Scientist: We have a minibinder against a DUF192 domain-containing protein from an Actinomycetes bacterium.

Target: MTKRLVSVASGSVVAGCVREATTALQRSRGLLATPRLIPGECLLISGGFGLRLGASVHTFGMTYPIDVLFCDRRWKVVHRITAMLPNRLSRWVFTARHIVELPAGTVTSGPLEGDRLRLEP

Starting design: QKSVIEEVLEALESLLELLKRIGGNEDSVFEVVVNASDLVLRAYKEGKISEKVVEKFRKIRSAYRRRESEEKLEELFEELIEAVRKELEEEE

Predicted starting complex, target first:
């Protein structure tokens, strides 16, 4: 049963098929260790389990742009990057506890910073 | 469960690996230095690492500002990592 990611306020489906990074390698490599996402998919990286330091994202080794949402522990979007080009490194986002990587263009119009998401079974 | 110091160590090791791979790209080197600054200073403000680690980072910032070689930056980054590793060992 695949999970889906939904914007709470609008009810819109952000991604209908959530792939979760469950190993340390998957968390550190992200989409570099994963086949290219198709429309409707996202990669979810949930870390910071007791971490108070957040995370950053890089795209070194990638050949296509992606969209990125950084969410805090309560799934509020605290930072977003649309069409992050290959060979970039994001700023460090200290409150990030969930990172969502999506095909470029997926979140151009939202979810916006401040919006809350929900992960549905 | 990893400690905060252990998480800092892993993050810095990842930044060093990235620094070694981006070779010669000034914008990317700047971003690595900024990420390391943010990480170290936040951990210090939270009381998780000592001023000794901050002093090692300041050497990196100084070297970057003086436009020292990438090899020198990597050496200083390794010294920063070793300082954090020593604090992890003292915690344990």
């Amino acid at each position: 049963m695949t999970k889906r990611l939904v914007s709470v306020a609008s009810g819109s489906v952000v991604a209908g098929c959530v792939r979760e990074a469950t190993t340390a390698l998957q968390r550190s490599r992200g989409l570099l260790a994963t086949p290219r996402l198709i429309p409707g998919e996202c990669l979810l990286i949930s870390g910071g389990f007791g971490l108070r330091l957040g995370a950053s994202v890089h795209t070194f080794g990638m050949t296509y742009p992606i969209d990125v949402l950084f969410c805090d522990r309560r799934w509020k979007v605290v930072h977003r990057i649309t069409a992050m080009l290959p060979n970039r490194l994001s700023r460090w986002v200290f409150t990030a506890r969930h990172i969502v990587e999506l095909p470029a263009g997926t979140v151009t119009s939202g979810p916006l910073e401040g919006d809350r998401l929900r992960l549905e079974p | 469960q990893k400690s905060v110091i252990e998480e800092v160590l892993e993050a810095l090791e990842s930044l060093l690996e990235l620094l070694k791979r981006i070779g010669g790209n000034e914008d990317s080197v700047f971003e690595v230095v900024v990420n390391a600054s943010d990480l170290v200073l936040r951990a210090y403000k939270e009381g998780k690492i000592s001023e000794k680690v901050v002093e090692k980072f300041r050497k990196i910032r100084s070297a970057y500002r003086r436009r020292e070689s990438e090899e020198k930056l990597e050496e200083l980054f390794e010294e920063l990592i070793e300082a954090v590793r020593k604090e992890l060992e003292e915690e344990e």

How does the binder sit?

Colleague: Its first two helices lie against a site made mostly of loops. On helix 1, A11 meets target W92, and L18 meets target H58, F60 and L89. On helix 2, N35 hydrogen-bonds to target S56 and the S90 backbone, while D38 and R42 rest against target F94. All structures and outcomes here are computed predictions, not measurements.

Scientist: If Q to F at position 1 and E to Y at position 46 were the only differences, would binding stay the same?

Colleague: No, it is predicted to decrease. Q1, at the binder's tip, only grazes target F49, and E46 on helix 2 grazes target L53. With both aromatics, the binder cannot be placed reliably, so neither can be singled out. The starting design remains our template, the best so far.

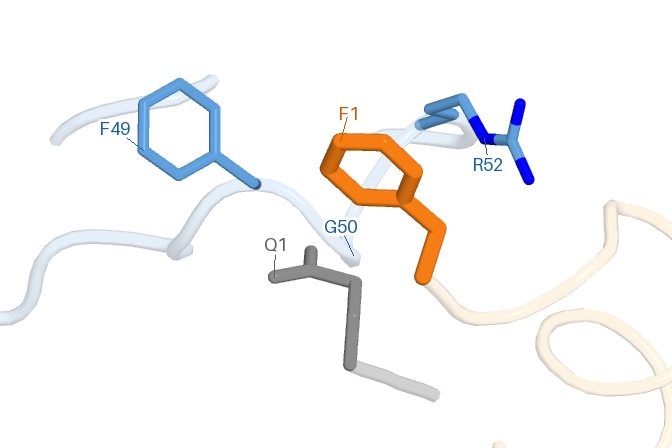
Q to F at position 1 near target F49, G50 and R52, with the old side chain gray, the new one orange and target residues blue. These views use one predicted model apiece and draw its polar contacts as dashes; some don't hold up in repeat predictions, and the text doesn't count them.

Scientist: Would swapping the template for one with L to F at position 18 improve it?

Colleague: No, it is a lateral move in the predictions. The ring keeps leucine's contacts and adds target R88. Binder D38 gains a salt bridge to target R91, while binder S28 loses target F60. The patch seems to accept a larger hydrophobe without rewarding it, and L18 stays.

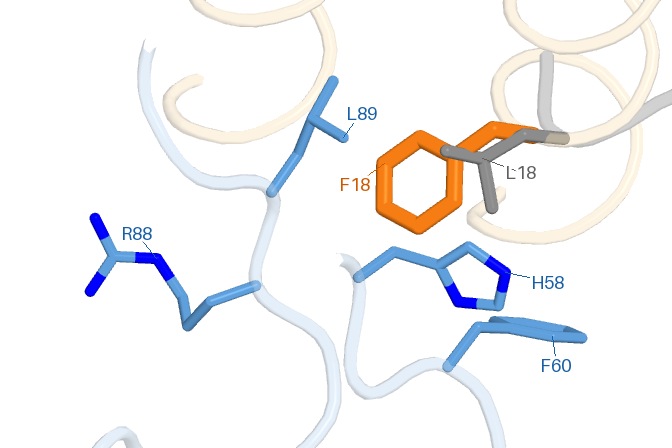
L to F at position 18, with target H58, F60, R88 and L89.

Scientist: Does D to L at position 38 strengthen the hold?

Colleague: No, predicted binding gets weaker. Leucine might seem a natural partner for target F94, which the aspartate touches, but the variant has no dependable placement to explain the loss.

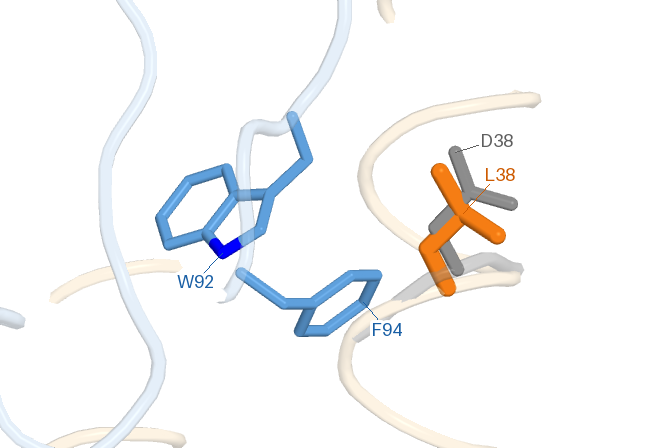
D to L at position 38, with target W92 and F94.

Scientist: Do L to Q at position 18 and D to E at position 38 weaken binding?

Colleague: Yes, they are predicted to, and the binding arrangement becomes uncertain. Glutamine brings a polar amide to the largely hydrophobic patch at target F60 and L89, while glutamate lengthens the acid beside target F94. Either could be responsible.

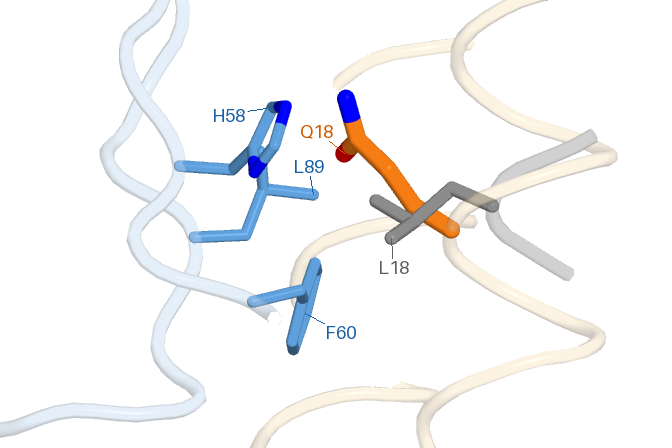
L to Q at position 18, with target H58, F60 and L89.

Scientist: Is the binder worse after E to K at position 46?

Colleague: No, it is expected to bind about the same. Lysine lies against target L53 more fully than glutamate does, but even reversing the charge matters little, suggesting a peripheral position. The template keeps E46.

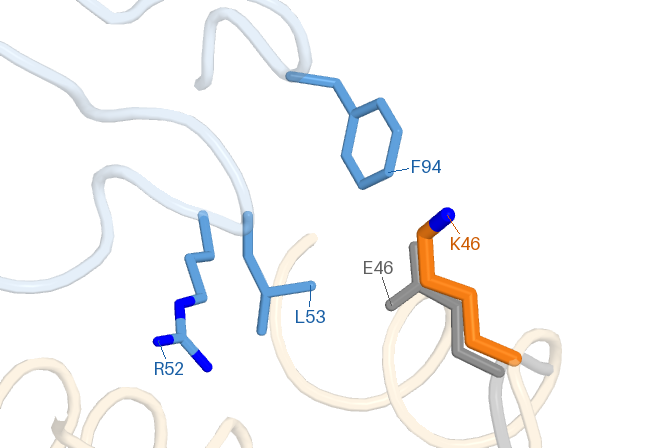
E to K at position 46, with target R52, L53 and F94.

Scientist: With only R to K at position 42, would binding be unchanged?

Colleague: No, it is predicted to increase, and this becomes the template. Both side chains on helix 2 touch target F94, but now binder V34 meets target R91 and binder D38 forms a salt bridge with it. The slimmer lysine may let the helix settle better. Those same contacts appear with F18 without a gain, though, so they are an incomplete explanation.

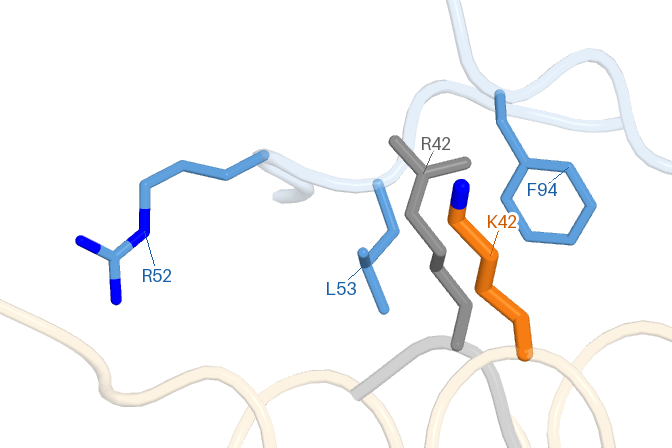
R to K at position 42, with target R52, L53 and F94.

Scientist: Would E to F at position 7 with R to L at position 21 be an improvement?

Colleague: No, a predicted setback. In the template, these helix 1 residues hydrogen-bond to the target backbone, E7 at R52 and L53, and R21 at F60. Neither replacement side chain can do that. F7 touches target F49, G50, L53 and W92, but L21 only brushes F60. Binder A11 also loses target W92, and the D38 salt bridge goes, so the ring may be displacing its neighbors.

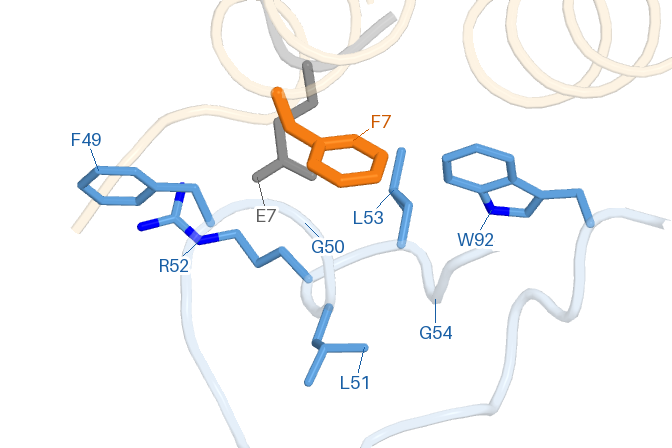
E to F at position 7, with target F49, G50, R52, L53 and W92.

Scientist: Does D to K at position 38 tighten the grip?

Colleague: No, predicted binding is far weaker, with no trustworthy placement. The template's D38 pairs with target R91 and touches W92 and F94. Lysine would put a positive charge near that arginine, so repulsion is plausible.

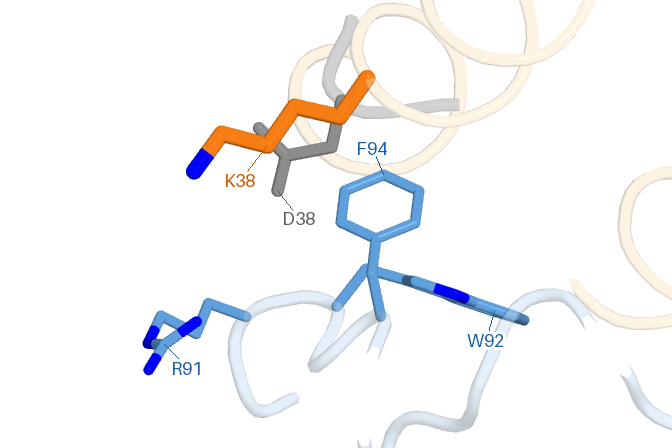
D to K at position 38, with target R91, W92 and F94.

Scientist: Do K to D at position 2 and E to K at position 7 weaken binding?

Colleague: Yes, according to the prediction, which leaves the binder's position unresolved. K2, in the binder's opening loop, makes a backbone hydrogen bond to target R52, and E7 also engages that residue. Lysine at 7 could be repelled by the arginine, but the two charge reversals cannot be separated.

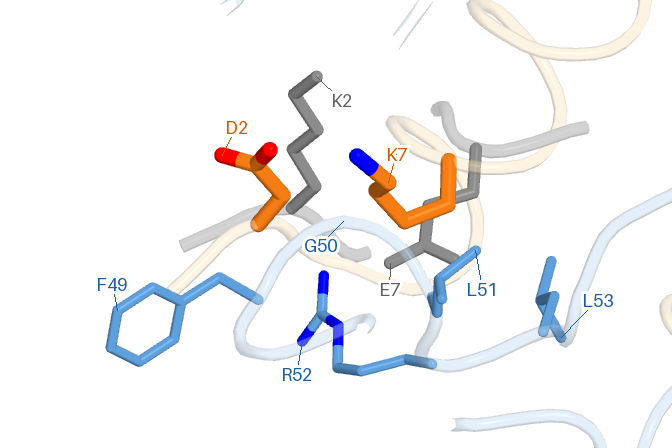
E to K at position 7 and K to D at position 2, with target F49, G50, R52 and L53.

Scientist: Is the binder worse after K to R at position 42 and K to R at position 56?

Colleague: Yes, its predicted binding is worse and its placement unclear. Binder K56, on helix 3, has no consistent target contact. Restoring arginine beside target F94 undoes the earlier gain, which probably contributes, though a role for position 56 is not excluded.

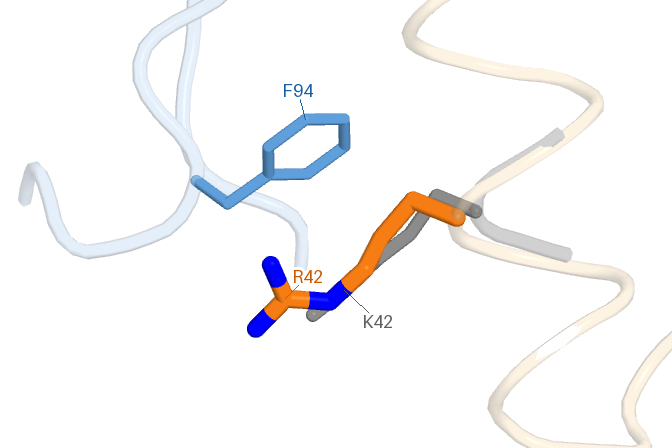
K to R at position 42, with target F94.

Scientist: If E to Q at position 31 were the sole change, would binding hold steady?

Colleague: No, it is predicted to rise, giving a new template. E31, on helix 2, has a salt bridge to target R88 and a hydrogen bond to the L89 backbone. Neutral glutamine gives these up and lies along target L89, S90 and R91. Binder V32 now meets target L89, and binder N35 shifts from L89 to R91 and hydrogen-bonds to the W92 backbone. The D38 salt bridge disappears too. A close fit along this loop seems worth more than those charge pairs.

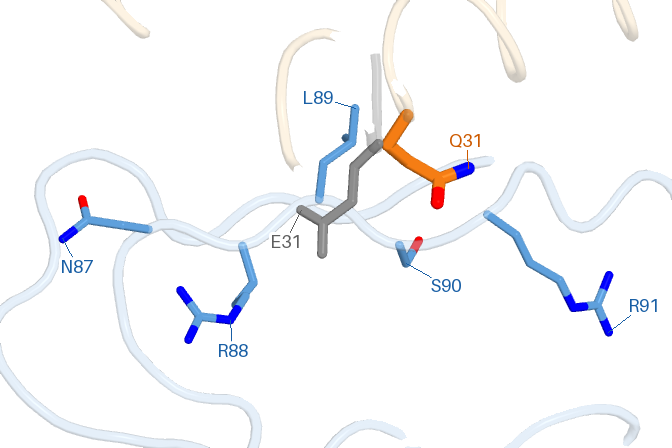
E to Q at position 31, with target R88, L89, S90 and R91.

Scientist: Would we gain from L to M at position 18 plus I to L at position 22?

Colleague: No, predicted binding falls. Methionine keeps target H58 but loses F60 and L89. L22, also on helix 1, keeps target F60 and adds N87, while binder V32 loses target L89. Thinner hydrophobic contact is a likely cause, suggesting that shape matters even in conservative substitutions.

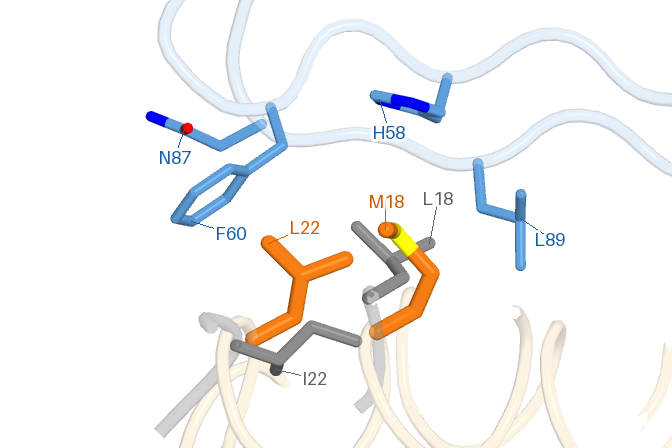
L to M at position 18 and I to L at position 22, with target H58, F60, N87 and L89.

Scientist: Do R to T at position 21 and Q to W at position 31 strengthen binding?

Colleague: No, it is predicted to be much weaker, and no convincing arrangement emerges. Threonine is probably too short for arginine's hydrogen bond to the target F60 backbone, and tryptophan may be too bulky against target L89 through R91. Their shares are unknown.

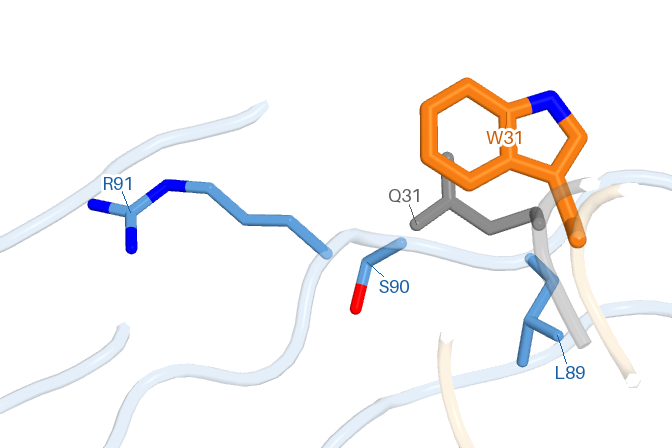
Q to W at position 31, with target L89, S90 and R91.

Scientist: Does L to F at position 39 weaken the hold?

Colleague: Yes, the predicted loss is large. Leucine on helix 2 sits against target W92, and phenylalanine keeps that contact and adds L53. Binder S28 gains a hydrogen bond to the target N87 backbone, but binder N35 loses its bond to target S56. The ring may wedge the middle of the helix out of position.

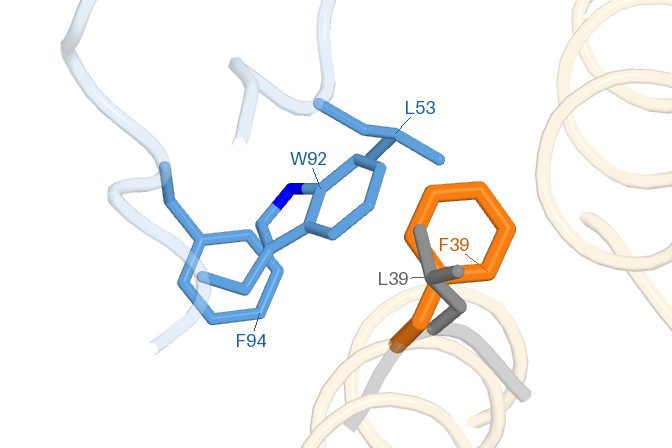
L to F at position 39, with target L53, W92 and F94.

Scientist: Is the binder worse after E to L at position 7 and A to Y at position 43?

Colleague: No, it is predicted to bind better, and both substitutions enter the template. L7 gives up glutamate's salt bridge and backbone hydrogen bond to target R52, and rests against R52 and L53. On helix 2, A43 has no steady target contact, whereas tyrosine reaches target L53 and F94. Binder S28 also hydrogen-bonds to the target N87 backbone. Covering more hydrophobic surface probably helps, but the credit belongs to the pair.

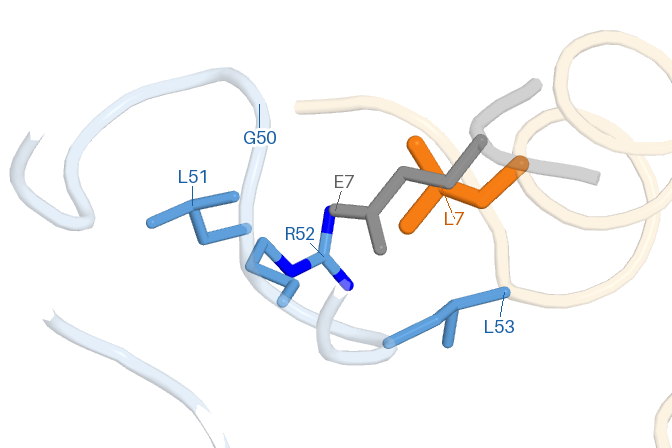
E to L at position 7, with target G50, L51, R52 and L53.

Scientist: With just S to N at position 28, would binding stay the same?

Colleague: Yes, the prediction is about level. On helix 2, either small polar side chain touches target F60 and hydrogen-bonds to the N87 backbone. They appear to do the same job, and S28 stays.

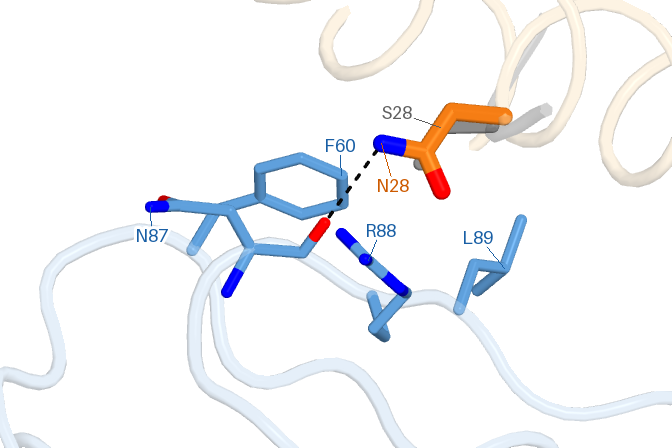
S to N at position 28, with target F60, N87, R88 and L89.

Scientist: Would D to L at position 38 improve the present template?

Colleague: No, it is a large predicted setback. Leucine touches target F94 as aspartate does, and binder Q31 and N35 even gain contacts with target R91 and W92, respectively. The contacts do not explain the drop. This template has no D38 salt bridge to lose, though the acid might still complement the positive charge nearby.

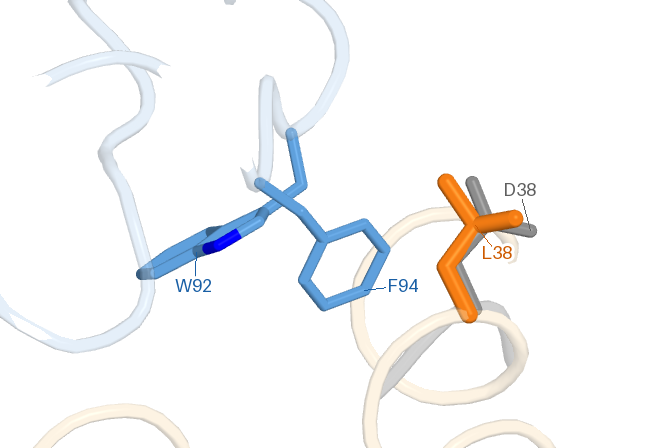
D to L at position 38, with target W92 and F94.

Scientist: Do A to D at position 11 and S to N at position 28 strengthen binding?

Colleague: No, predicted binding weakens. D11 still touches target W92, and N28 trades target F60 for a hydrogen bond to R88. Binder R21 and I22 gain contacts, but binder L18 loses target F60 and Y43 loses target F94. Since N28 alone is neutral, suspicion falls on the aspartate, whose charge probably sits poorly against tryptophan.

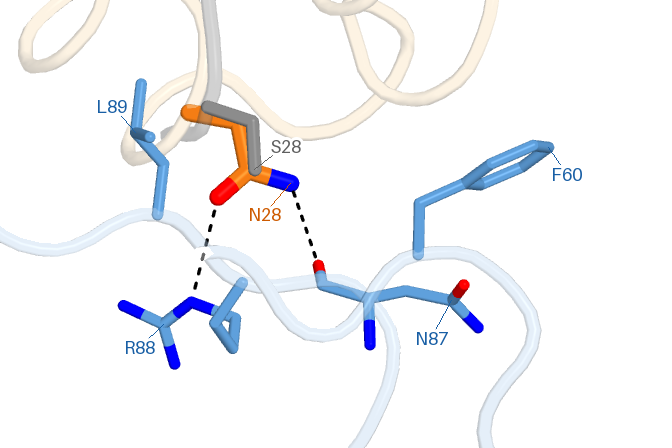
S to N at position 28, with target F60, N87, R88 and L89.

Scientist: Which design is best overall?

Colleague: The template from step 15, with L7, Q31, K42 and Y43. It is predicted to bind far better than the start, with a confidently modelled interface.

Final design: QKSVIELVLEALESLLELLKRIGGNEDSVFQVVVNASDLVLKYYKEGKISEKVVEKFRKIRSAYRRRESEEKLEELFEELIEAVRKELEEEE

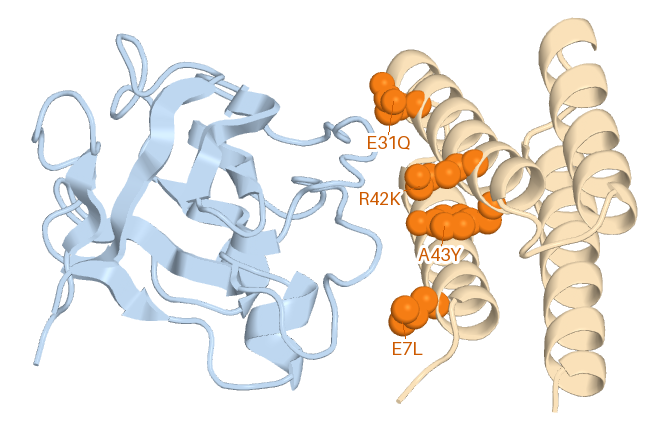
The final complex, with the target pale blue, the binder pale orange and side chains that differ from the start as orange spheres.

Scientist: What does this target want from a binder?

Colleague: The predictions favor well-fitted hydrophobic cover on two patches. Binder L18, I22 and V32 cover the patch around target F60 and L89, where phenylalanine also serves at 18. Around target L53, W92 and F94, they favor L7 and Y43 together, a small A11, leucine at 39, and lysine over arginine at 42.

Polar residues complete the fit: neutral Q31 along the target's L89 loop, N35 bonding to target S56 and the S90 and W92 backbone, serine or asparagine at 28, and R21 reaching the target F60 backbone. Position 38 is best left as aspartate.

They disfavor leucine or lysine at 38, phenylalanine at 39 and probably an acid at 11. Evidence against lysine at 7, glutamine or methionine at 18, and tryptophan at 31 is less direct, since each comes with another substitution. Extra contacts or salt bridges alone do not assure stronger predicted binding.